The target was the MI domain of eukaryotic translation initiation factor 4 gamma from Dictyostelium discoideum.

Target sequence: AVSTSITDSINEFLELKDEEEFMECVKSYVPSTDLYPHVISQLISTACSKQKDEPLIKKLIFASVFDKKLFTTAQFKSGYELFISSLPDLFEDRPSAFKSVASVFYSFVLNQEGLITITQFANA

Starting antibody Fv, numbered sequentially along each chain: VH: QITLKESGPTLVKPTQTLTLTCTFSGFSLSDVNLHVSWIRQPPGKALEWLASIYARGRKVYNPSLKSRLTVTKDTSKNQVVLTMTNMDPVDTATYYCARIKDSTLDYWGQGTLVTVSS VL: DIQMTQSPSSLSTSVGDRVTITCRASQDVYYNLAWYQQKPGKAPKLLIYDADDLQSGVASRFSGSGSGTDFTFTISSLQPEDVATYFCQQDFSAPLTFGQGTKLEIK

A model of the two together, with the target as the first chain:
């Protein structure tokens, strides 16, 4: 049910591109902020899966963490770590996913927000 | 088959309030994922987006017209209503409703010409 | 607001010719660009979404390409029924904005 609520919220966002509505859906349908890292993990995974969706999802992640502060930087880091556990499988299945993962890391590491260290990126 | 139909007055006097209704058929049976935009086209001019209303009730308005626009939805009737206050001859246009899917407008109503004159 | 500029404003060509229309966005819209066809007295009809994805039920002679700020719409072999005005539209951010249109005619 929570996994479905997360998936539905992301799919609606991709359809309508309304960042505020996405954040309201998360607040409404994800029952605990302890689950927010799972939302973030799914967003990152989706950004890596579809080239055309990547810029929109990266913009949403930035707005959610830094602009509107729906997610804390600690929650973002935890969600990233959840995603990294799947990285070897993603790389094997879709070699182009490396560019997508690098693009996501580049956006957050070089933005100087400090969400992901150079060591964490290299160990992935 | 999905269809949309705009209804409302075709002639409005300056300063009056325009109310237009968009009625859907053939798609939104029990489906509550009805997302709708209103767009207008003055004669011989480009299309102008007015407002959108999403299935969960979020409303977004063109900033240049926001103070004059209200959009509401009645999902039980498959209807969306646009209200535009203080009409002026420059608001003469064909008004369309359209369904939003994938951030694009995949089904449009036939449009209704609204003329604003004394 | 994101401005959408189309070129040319009108075009006259022959049945069977390749037609190319361009659209430029004033800011990066990534792949968030649609193309519509509008015949006189009719509502617009969606042809292409996400820059290069063909809408269901649309003839394969229509195609789109591009990303970022520069987009191209192509009719590979013009047919008599393709006489219409064609618009681009960005759907990246509100307010949603449309190009001014390109009127396509047959010689």
């Amino acid at each position: 049910a929570v996994s479905t609520s997360i998936t539905d919220s992301i799919n609606e966002f991709l359809e309508l591109k309304d960042e505020e509505e996405f954040m309201e859906c998360v607040k409404s349908y994800v029952p605990s902020t302890d689950l927010y890292p799972h939302v973030i993990s799914q967003l990152i995974s989706t950004a890596c899966s579809k080239q055309k969706d990547e810029p929109l999802i990266k913009k949403l992640i930035f707005a959610s963490v830094f602009d509107k502060k729906l997610f804390t930087t600690a929650q973002f880091k935890s969600g990233y770590e959840l995603f990294i556990s799947s990285l070897p499988d993603l790389f094997e299945d879709r070699p182009s996913a490396f560019k997508s993962v690098a693009s996501v890391f580049y956006s957050f590491v070089l933005n100087q927000e400090g969400l992901i260290t150079i060591t964490q990126f290299a160990n992935a | 088959q999905i269809t949309l139909k705009e209804s409302g007055p075709t002639l409005v006097k300056p300063t009056q309030t325009l109310t237009l209704t968009c009625t859907f058929s053939g798609f939104s049976l029990s489906d509550v994922n009805l997302h709708v935009s209103w767009i207008r086209q003055p004669p011989g001019k480009a299309l102008e987006w007015l407002a959108s209303i999403y299935a969960r009730g979020r409303k977004v308005y063109n900033p240049s017209l926001k103070s004059r626009l209200t959009v509401t939805k009645d999902t039980s009737k498959n209807q969306v209503v646009l209200t535009m206050t203080n009409m002026d001859p420059v608001d003469t246009a064909t008004y369309y409703c359209a369904r939003i899917k994938d951030s694009t407008l995949d089904y449009w109503g036939q449009g209704t010409l609204v003329t604003v004159s004394s | 607001d994101i401005q959408m500029t189309q070129s040319p404003s009108s075009l006259s060509t022959s049945v069977g010719d390749r037609v190319t229309i361009t659209c430029r966005a004033s800011q990066d819209v990534y792949y968030n660009l649609a193309w519509y066809q509008q015949k006189p007295g009719k509502a617009p009809k969606l042809l292409i979404y996400d820059a290069d994805d063909l809408q269901s039920g649309v003839a394969s002679r229509f195609s789109g390409s591009g990303s970022g700020t520069d987009f191209t719409f192509t009719i590979s072999s013009l047919q008599p029924e393709d006489v219409a005005t064609y618009f681009c539209q960005q759907d990246f951010s509100a307010p949603l904005t449309f190009g001014q249109g390109t009127k396509l005619e047959i010689k």

Every structure and binding outcome described here was predicted by computation, and none was measured.

The first mutant carried heavy His35Ser, in CDR-H1, where the histidine had rested against target Leu16. With this mutation engineered in, the antibody was predicted to be a tighter partner for the target. The serine only grazed target Glu15, but contacts shifted elsewhere: light Asp91 gained a backbone hydrogen bond to target Lys17, while heavy Ser103 gave up some contacts with target Glu15 and Lys17. The smaller side chain may have let the loops settle differently. This mutant became the template, the design on which further mutations were made.

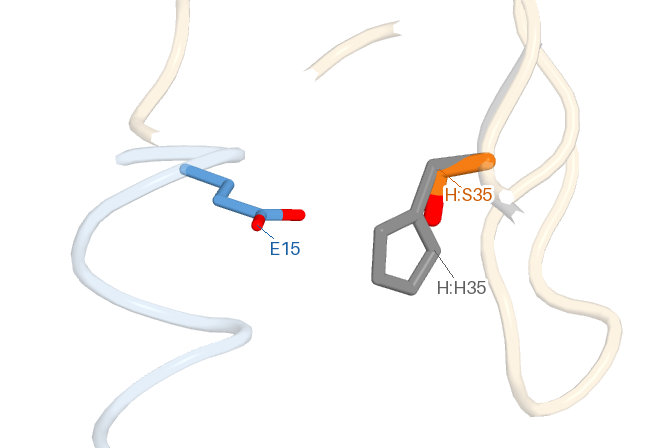
Heavy His35Ser near target Glu15, with the old binder laid onto the new pose, the old side chain gray, the new one orange and the target blue. Only one of the repeated predictions is pictured each time, with dashes for its possible hydrogen bonds; the discussion ignores those that don't recur across predictions.

Heavy Arg58Lys changed a CDR-H2 arginine that lay against target Glu21 and formed a salt bridge with it. Set against the template, this mutant was modelled as a stronger binder. Lysine kept both the packing and the salt bridge, as suits a positive side chain facing a carboxylate, so the contacts did not explain the gain. The mutation was carried forward.

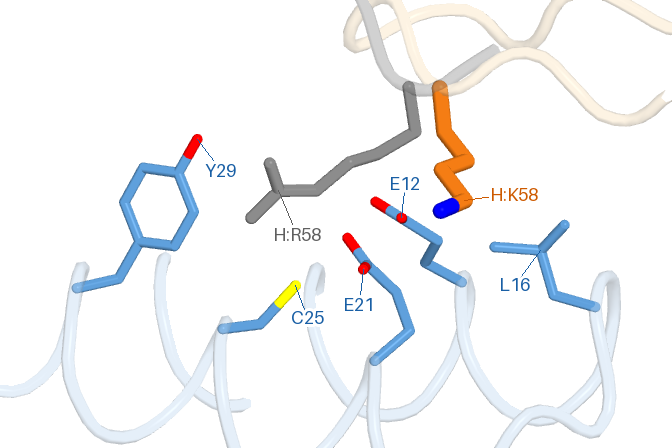
Heavy Arg58Lys with target Glu12, Leu16, Glu21, Cys25 and Tyr29.

In CDR-H3, heavy Ser103Gly removed a side chain that, in the current template, hydrogen-bonded to target Lys17 and to the backbone of target Leu14 and Glu15. Where this mutation was made, predicted affinity was roughly preserved. Glycine barely reached Glu15, which suggested that the serine's bonds brought little net benefit, perhaps because they merely replaced bonds to water. The template kept its serine.

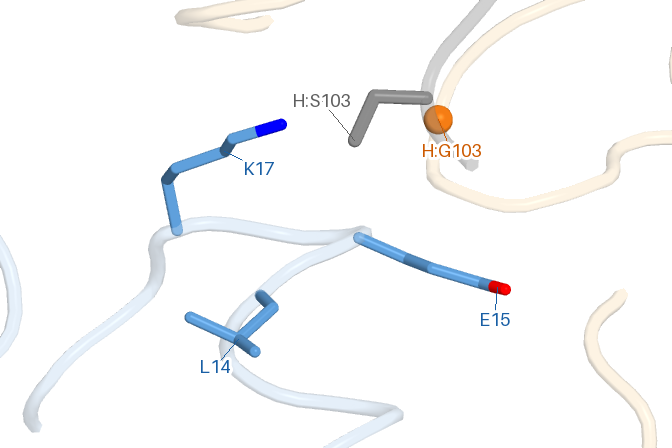
Heavy Ser103Gly with target Leu14, Glu15 and Lys17.

Light Asp52Gln neutralized a CDR-L2 aspartate that formed a salt bridge with target Lys52. In this mutant, interaction with the target was predicted to be disfavored. The glutamine found no lasting contact, and neighboring light Asp53 also lost its bridge to the lysine. Light Asp50 picked one up in place of its backbone hydrogen bond, but that apparently could not make up for the original pairing. The mutation was dropped.

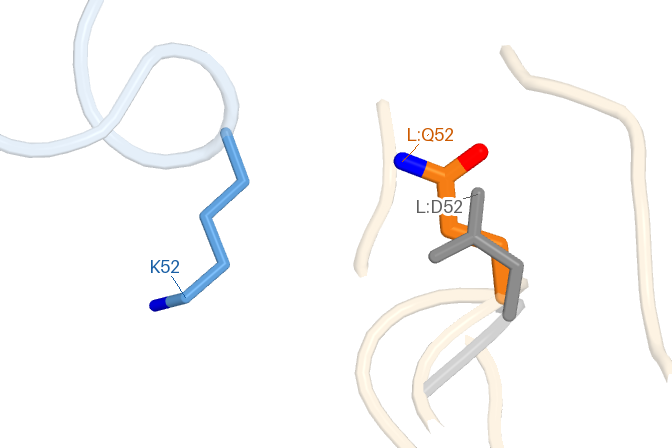
Light Asp52Gln with target Lys52.

Light Phe92Glu put an acid in CDR-L3, where the phenyl ring had leaned on target Leu56. With glutamate built in, the antibody was expected to be a looser partner. The new side chain made only glancing contact with target Lys17 and Leu56. A carboxylate is costly to strip of water and probably made a poor cover for the leucine, even with a lysine nearby. Phenylalanine stayed.

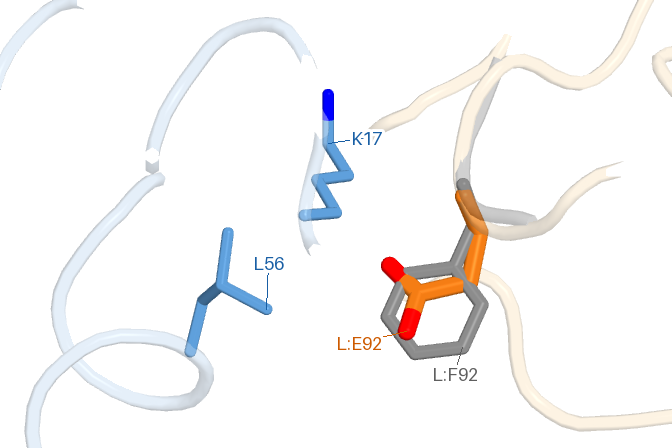
Light Phe92Glu beside target Lys17 and Leu56.

Heavy Arg56Lys altered a CDR-H2 arginine that packed against target Asp8 and Tyr29 and formed a salt bridge with target Glu12. Compared with the template, the mutant was a weaker binder in the prediction. Lysine paired with Asp8 instead, leaving Glu12 and Tyr29, and heavy Lys58 lost its packing on target Glu21. Positive charge alone seemed insufficient here, with arginine's reach and flat guanidinium group likely needed as well. The template was unchanged.

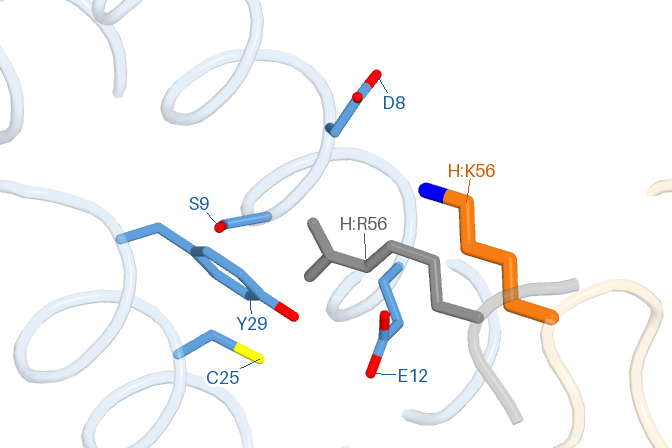
Heavy Arg56Lys among target Asp8, Ser9, Glu12, Cys25 and Tyr29.

Light Tyr30Phe took the hydroxyl off a CDR-L1 ring that sat on target Pro55. With this change, computed affinity held about level. Phenylalanine sat on the proline too, suggesting that the ring mattered more than its hydroxyl. New contacts appeared elsewhere, between heavy Ser103 and target Glu15 and between light Asp50 and target Lys50, without evident benefit. Tyrosine was retained.

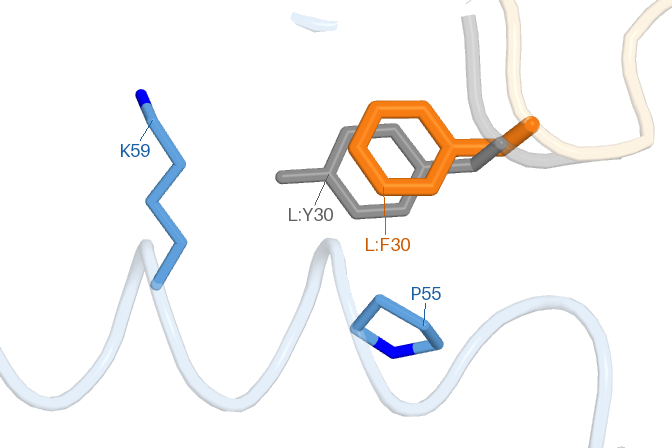
Light Tyr30Phe with target Pro55 and Lys59.

Light Tyr30Trp replaced the same ring over target Pro55 with a larger one. Under this mutation, the modelled interaction was disfavored. Tryptophan touched both Pro55 and target Leu56, so lost contact was not the explanation. The bulkier indole may have fitted less comfortably than a six-membered ring, a reminder that touching more of a target need not help. It was not adopted.

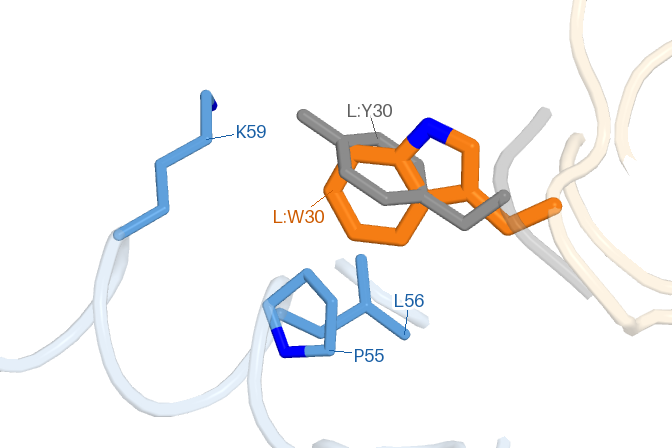
Light Tyr30Trp with target Pro55, Leu56 and Lys59.

Light Asp50Gln exchanged a CDR-L2 acid whose contact was a backbone hydrogen bond to target Lys52. Once glutamine was introduced, the target was predicted to find the antibody a tighter partner. The new residue kept that bond, packed against the lysine and hydrogen-bonded to target Asp53. An amide can donate a hydrogen bond to a carboxylate that another acid would repel, which, along with the extra length, probably accounted for the gain. The mutation joined heavy Ser35 and Lys58 in the template.

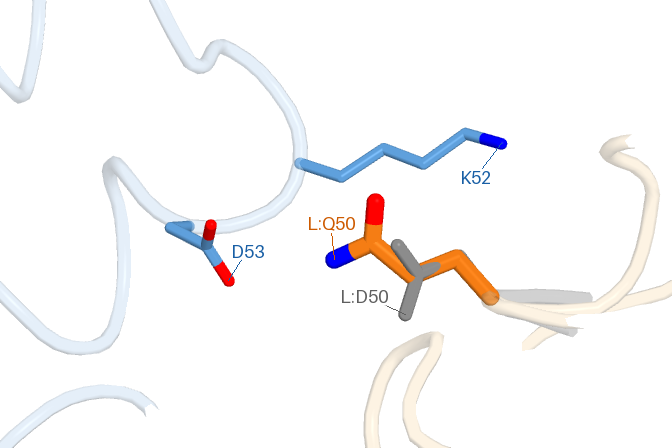
Light Asp50Gln with target Lys52 and Asp53.

In CDR-L3, light Asp91Ser changed a residue that made a backbone hydrogen bond to target Lys17. Set against the new template, this mutant was computed to be a roughly equivalent binder. Serine kept the bond, as might be expected of a contact made through the main chain. Heavy Arg56 added packing on target Cys25 and heavy Asp102 a backbone bond to target Glu15, but the mutation was not taken up.

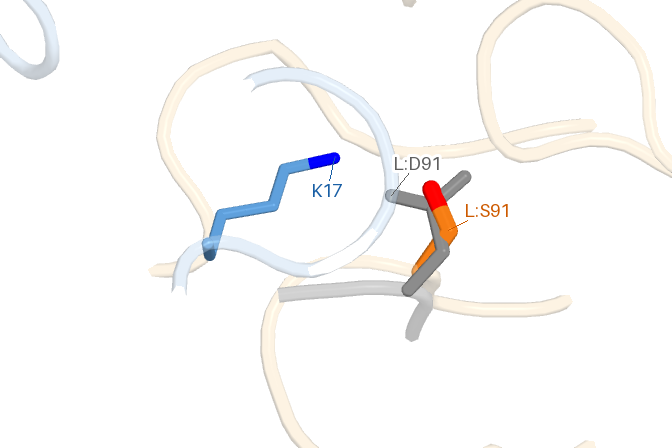
Light Asp91Ser beside target Lys17.

Heavy Arg56His returned to the arginine that lay on target Asp8 and Tyr29, bridged to target Glu12 and now also hydrogen-bonded to target Ser9. With histidine there, binding was predicted to be disfavored. Of those contacts, only the packing on Asp8 survived. Histidine is shorter and mostly uncharged, and like lysine it apparently could not span this group of residues. Arginine remained in place.

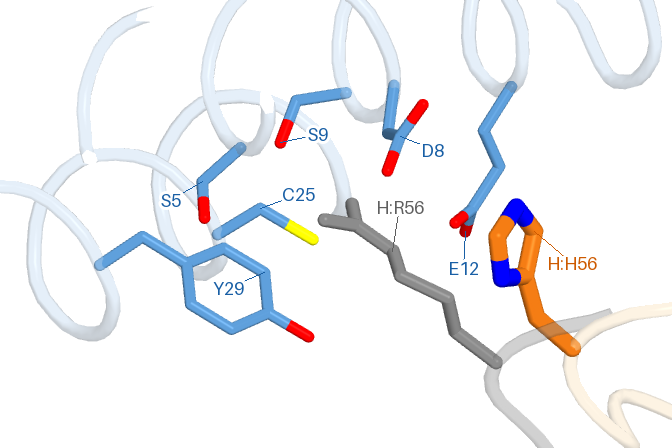
Heavy Arg56His among target Ser5, Asp8, Ser9, Glu12, Cys25 and Tyr29.

Light Tyr30Asp swapped the CDR-L1 ring on target Pro55 for a short acid. Engineered this way, the antibody was modelled as a looser partner. Aspartate scarcely reached the proline, and light Phe92 came away from target Leu56. Together with the phenylalanine and tryptophan mutants, this suggested that the nonpolar patch preferred an aromatic ring of moderate size. The template kept tyrosine.

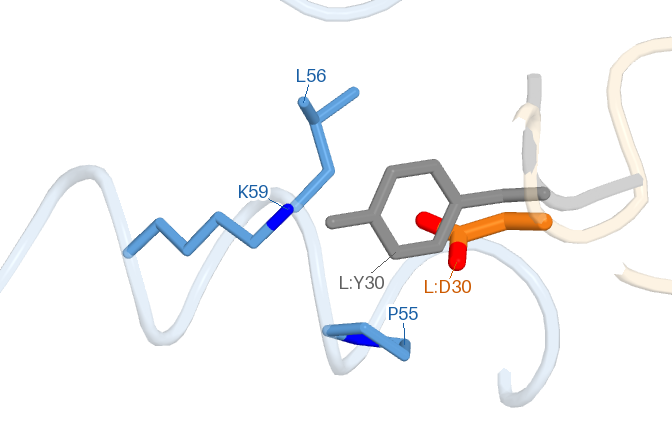
Light Tyr30Asp with target Pro55, Leu56 and Lys59.

Heavy Tyr54Phe removed the hydroxyl from a CDR-H2 tyrosine that rested on target Leu16. Next to the template, the mutant was predicted to be a slightly weaker binder. The ring still covered the leucine, and heavy Asp102 no longer sat close to the like charge of target Glu15, so the contacts gave no clear reason for the small loss. The hydroxyl may have suited the polar surroundings. The mutation was set aside.

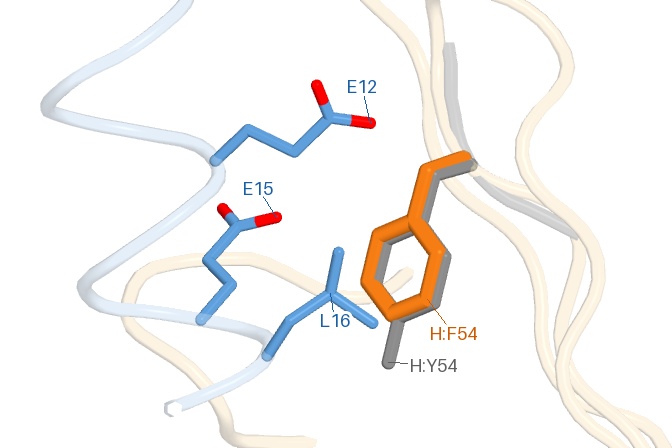
Heavy Tyr54Phe with target Glu12, Glu15 and Leu16.

Light Asp53Trp placed a large aromatic in CDR-L2, where the aspartate had formed a salt bridge with target Lys52. Where this mutation was made, predicted affinity slipped. Tryptophan lay against the lysine without pairing its charge, and light Gln50 lost its hydrogen bond to the target's own Asp53. As at light position 52, an acid seemed the better match for this lysine, and the aspartate stayed.

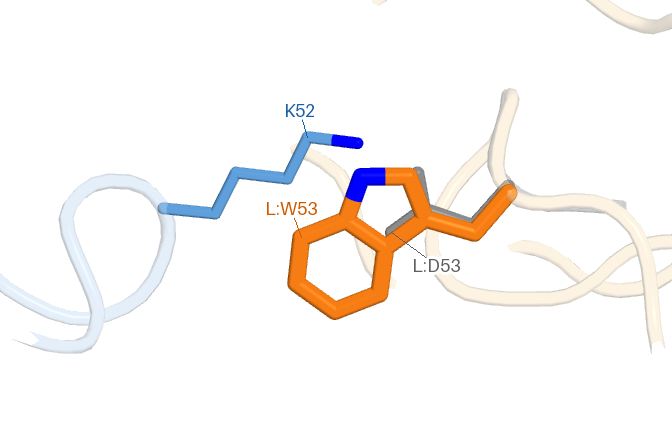
Light Asp53Trp with target Lys52.

Heavy Ser103Gly was then tried on the template containing light Gln50, again removing hydrogen bonds to target Lys17 and the backbone of target Leu14 and Glu15. The modelled interaction was essentially unaffected. Glycine only brushed Glu15 and Lys17, but heavy Asp102 gained a backbone bond to the former and light Asp91 a salt bridge to the latter. These neighbors may have compensated. Serine was kept.

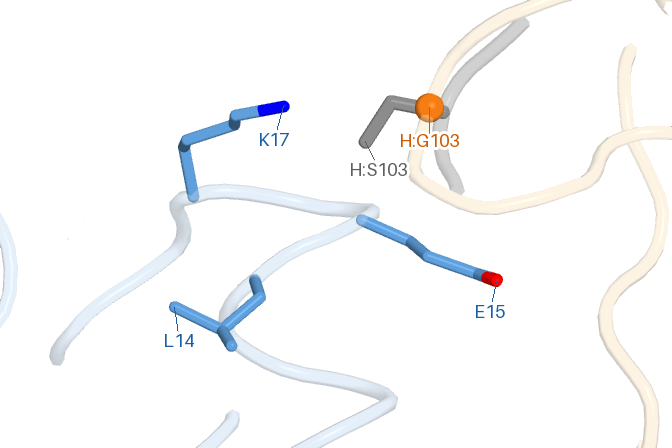
Heavy Ser103Gly beside target Leu14, Glu15 and Lys17.

Heavy Asp102Tyr replaced a CDR-H3 acid that sat near another negative charge, target Glu15. With tyrosine engineered in, the target was expected to find the antibody much the same partner. The like-charge pairing disappeared and the new residue made a backbone hydrogen bond to Glu15, while heavy Ser103 traded its bond to target Leu14 for packing on Glu15. Either the repulsion had been mild or these changes offset one another. The template stood.

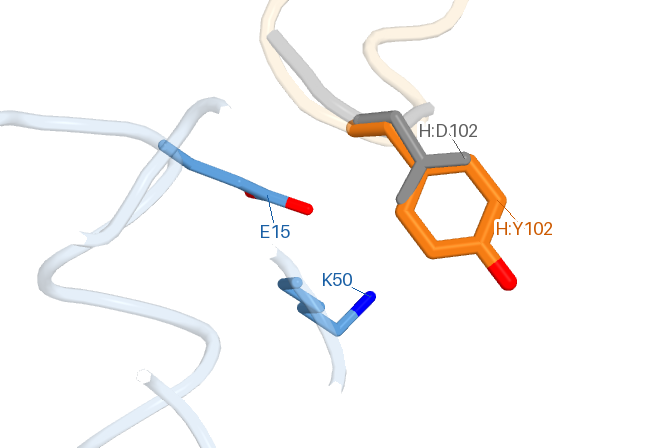
Heavy Asp102Tyr with target Glu15 and Lys50.

Light Phe92Leu substituted an aliphatic side chain for the CDR-L3 ring, which in this template touched target Lys17 and Leu56. Relative to the template, the mutant was predicted to bind about equally well. Leucine kept the contact with Leu56, though not with Lys17. Read alongside the glutamate mutant, this implied that the position needed nonpolar bulk more than aromaticity. Phenylalanine was retained.

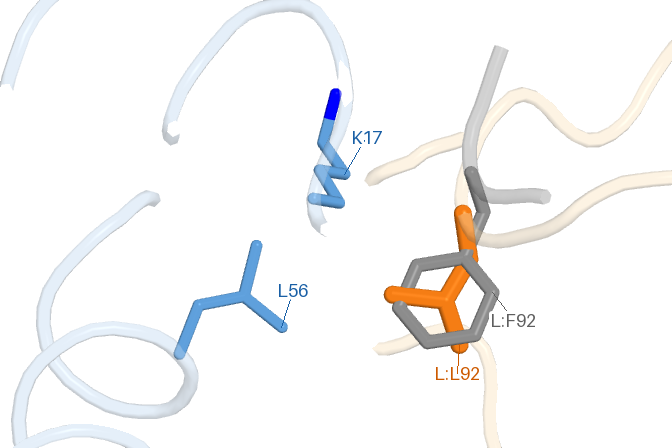
Light Phe92Leu with target Lys17 and Leu56.

Heavy Ser103His enlarged the CDR-H3 residue that bonded to target Lys17 and the backbone of target Leu14 and Glu15. With this mutation, computed affinity was about preserved. Histidine kept the bonds to Leu14 and Lys17, lost the one to Glu15, packed against Leu14 and added a hydrogen bond to target Asp53. Since glycine, serine and histidine all fared alike, this side chain probably contributed little on balance. The mutation was not carried forward.

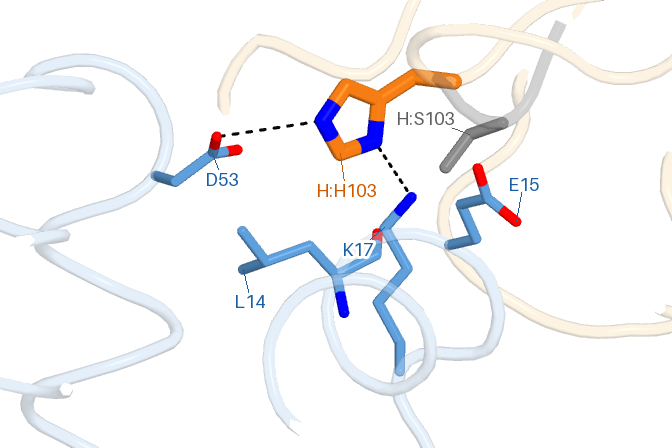
Heavy Ser103His with target Leu14, Glu15, Lys17 and Asp53.

The best design of the series combined heavy His35Ser, heavy Arg58Lys and light Asp50Gln. It was predicted to bind far better than the starting antibody, although confidence in its modelled interface was only moderate.

Final sequence: VH: QITLKESGPTLVKPTQTLTLTCTFSGFSLSDVNLSVSWIRQPPGKALEWLASIYARGKKVYNPSLKSRLTVTKDTSKNQVVLTMTNMDPVDTATYYCARIKDSTLDYWGQGTLVTVSS VL: DIQMTQSPSSLSTSVGDRVTITCRASQDVYYNLAWYQQKPGKAPKLLIYQADDLQSGVASRFSGSGSGTDFTFTISSLQPEDVATYFCQQDFSAPLTFGQGTKLEIK

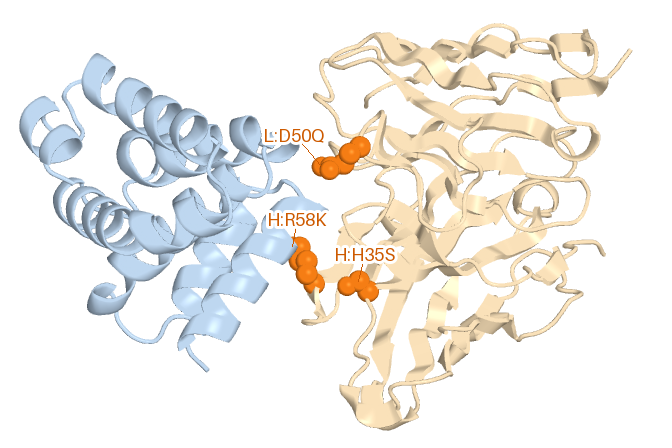
The whole final complex, with the target pale blue, the binder pale orange and the side chains that differ from the start as orange spheres.

On the heavy chain, the predictions favored positive side chains facing the target's acids, with the choice depending on position. Position 56 called for arginine, which spanned target Asp8, Ser9, Glu12 and Tyr29, whereas lysine did better at 58, opposite target Glu21. Tyrosine at heavy 54 covered target Leu16 with a slight edge over phenylalanine, and a small serine was preferred to histidine at heavy 35.

On the light chain, the predictions favored aspartates at 52 and 53 around target Lys52, with a neutral glutamine at 50 reaching target Asp53. The target's Pro55 and Leu56 were best served by tyrosine or phenylalanine at light 30 and phenylalanine or leucine at light 92. Heavy 102, heavy 103 and light 91 tolerated the substitutions tried without improving. The changes to avoid, by these predictions, were replacing heavy Arg56, removing either acid that paired with target Lys52, enlarging light 30 to tryptophan, and setting an acid against the target's Pro55 and Leu56.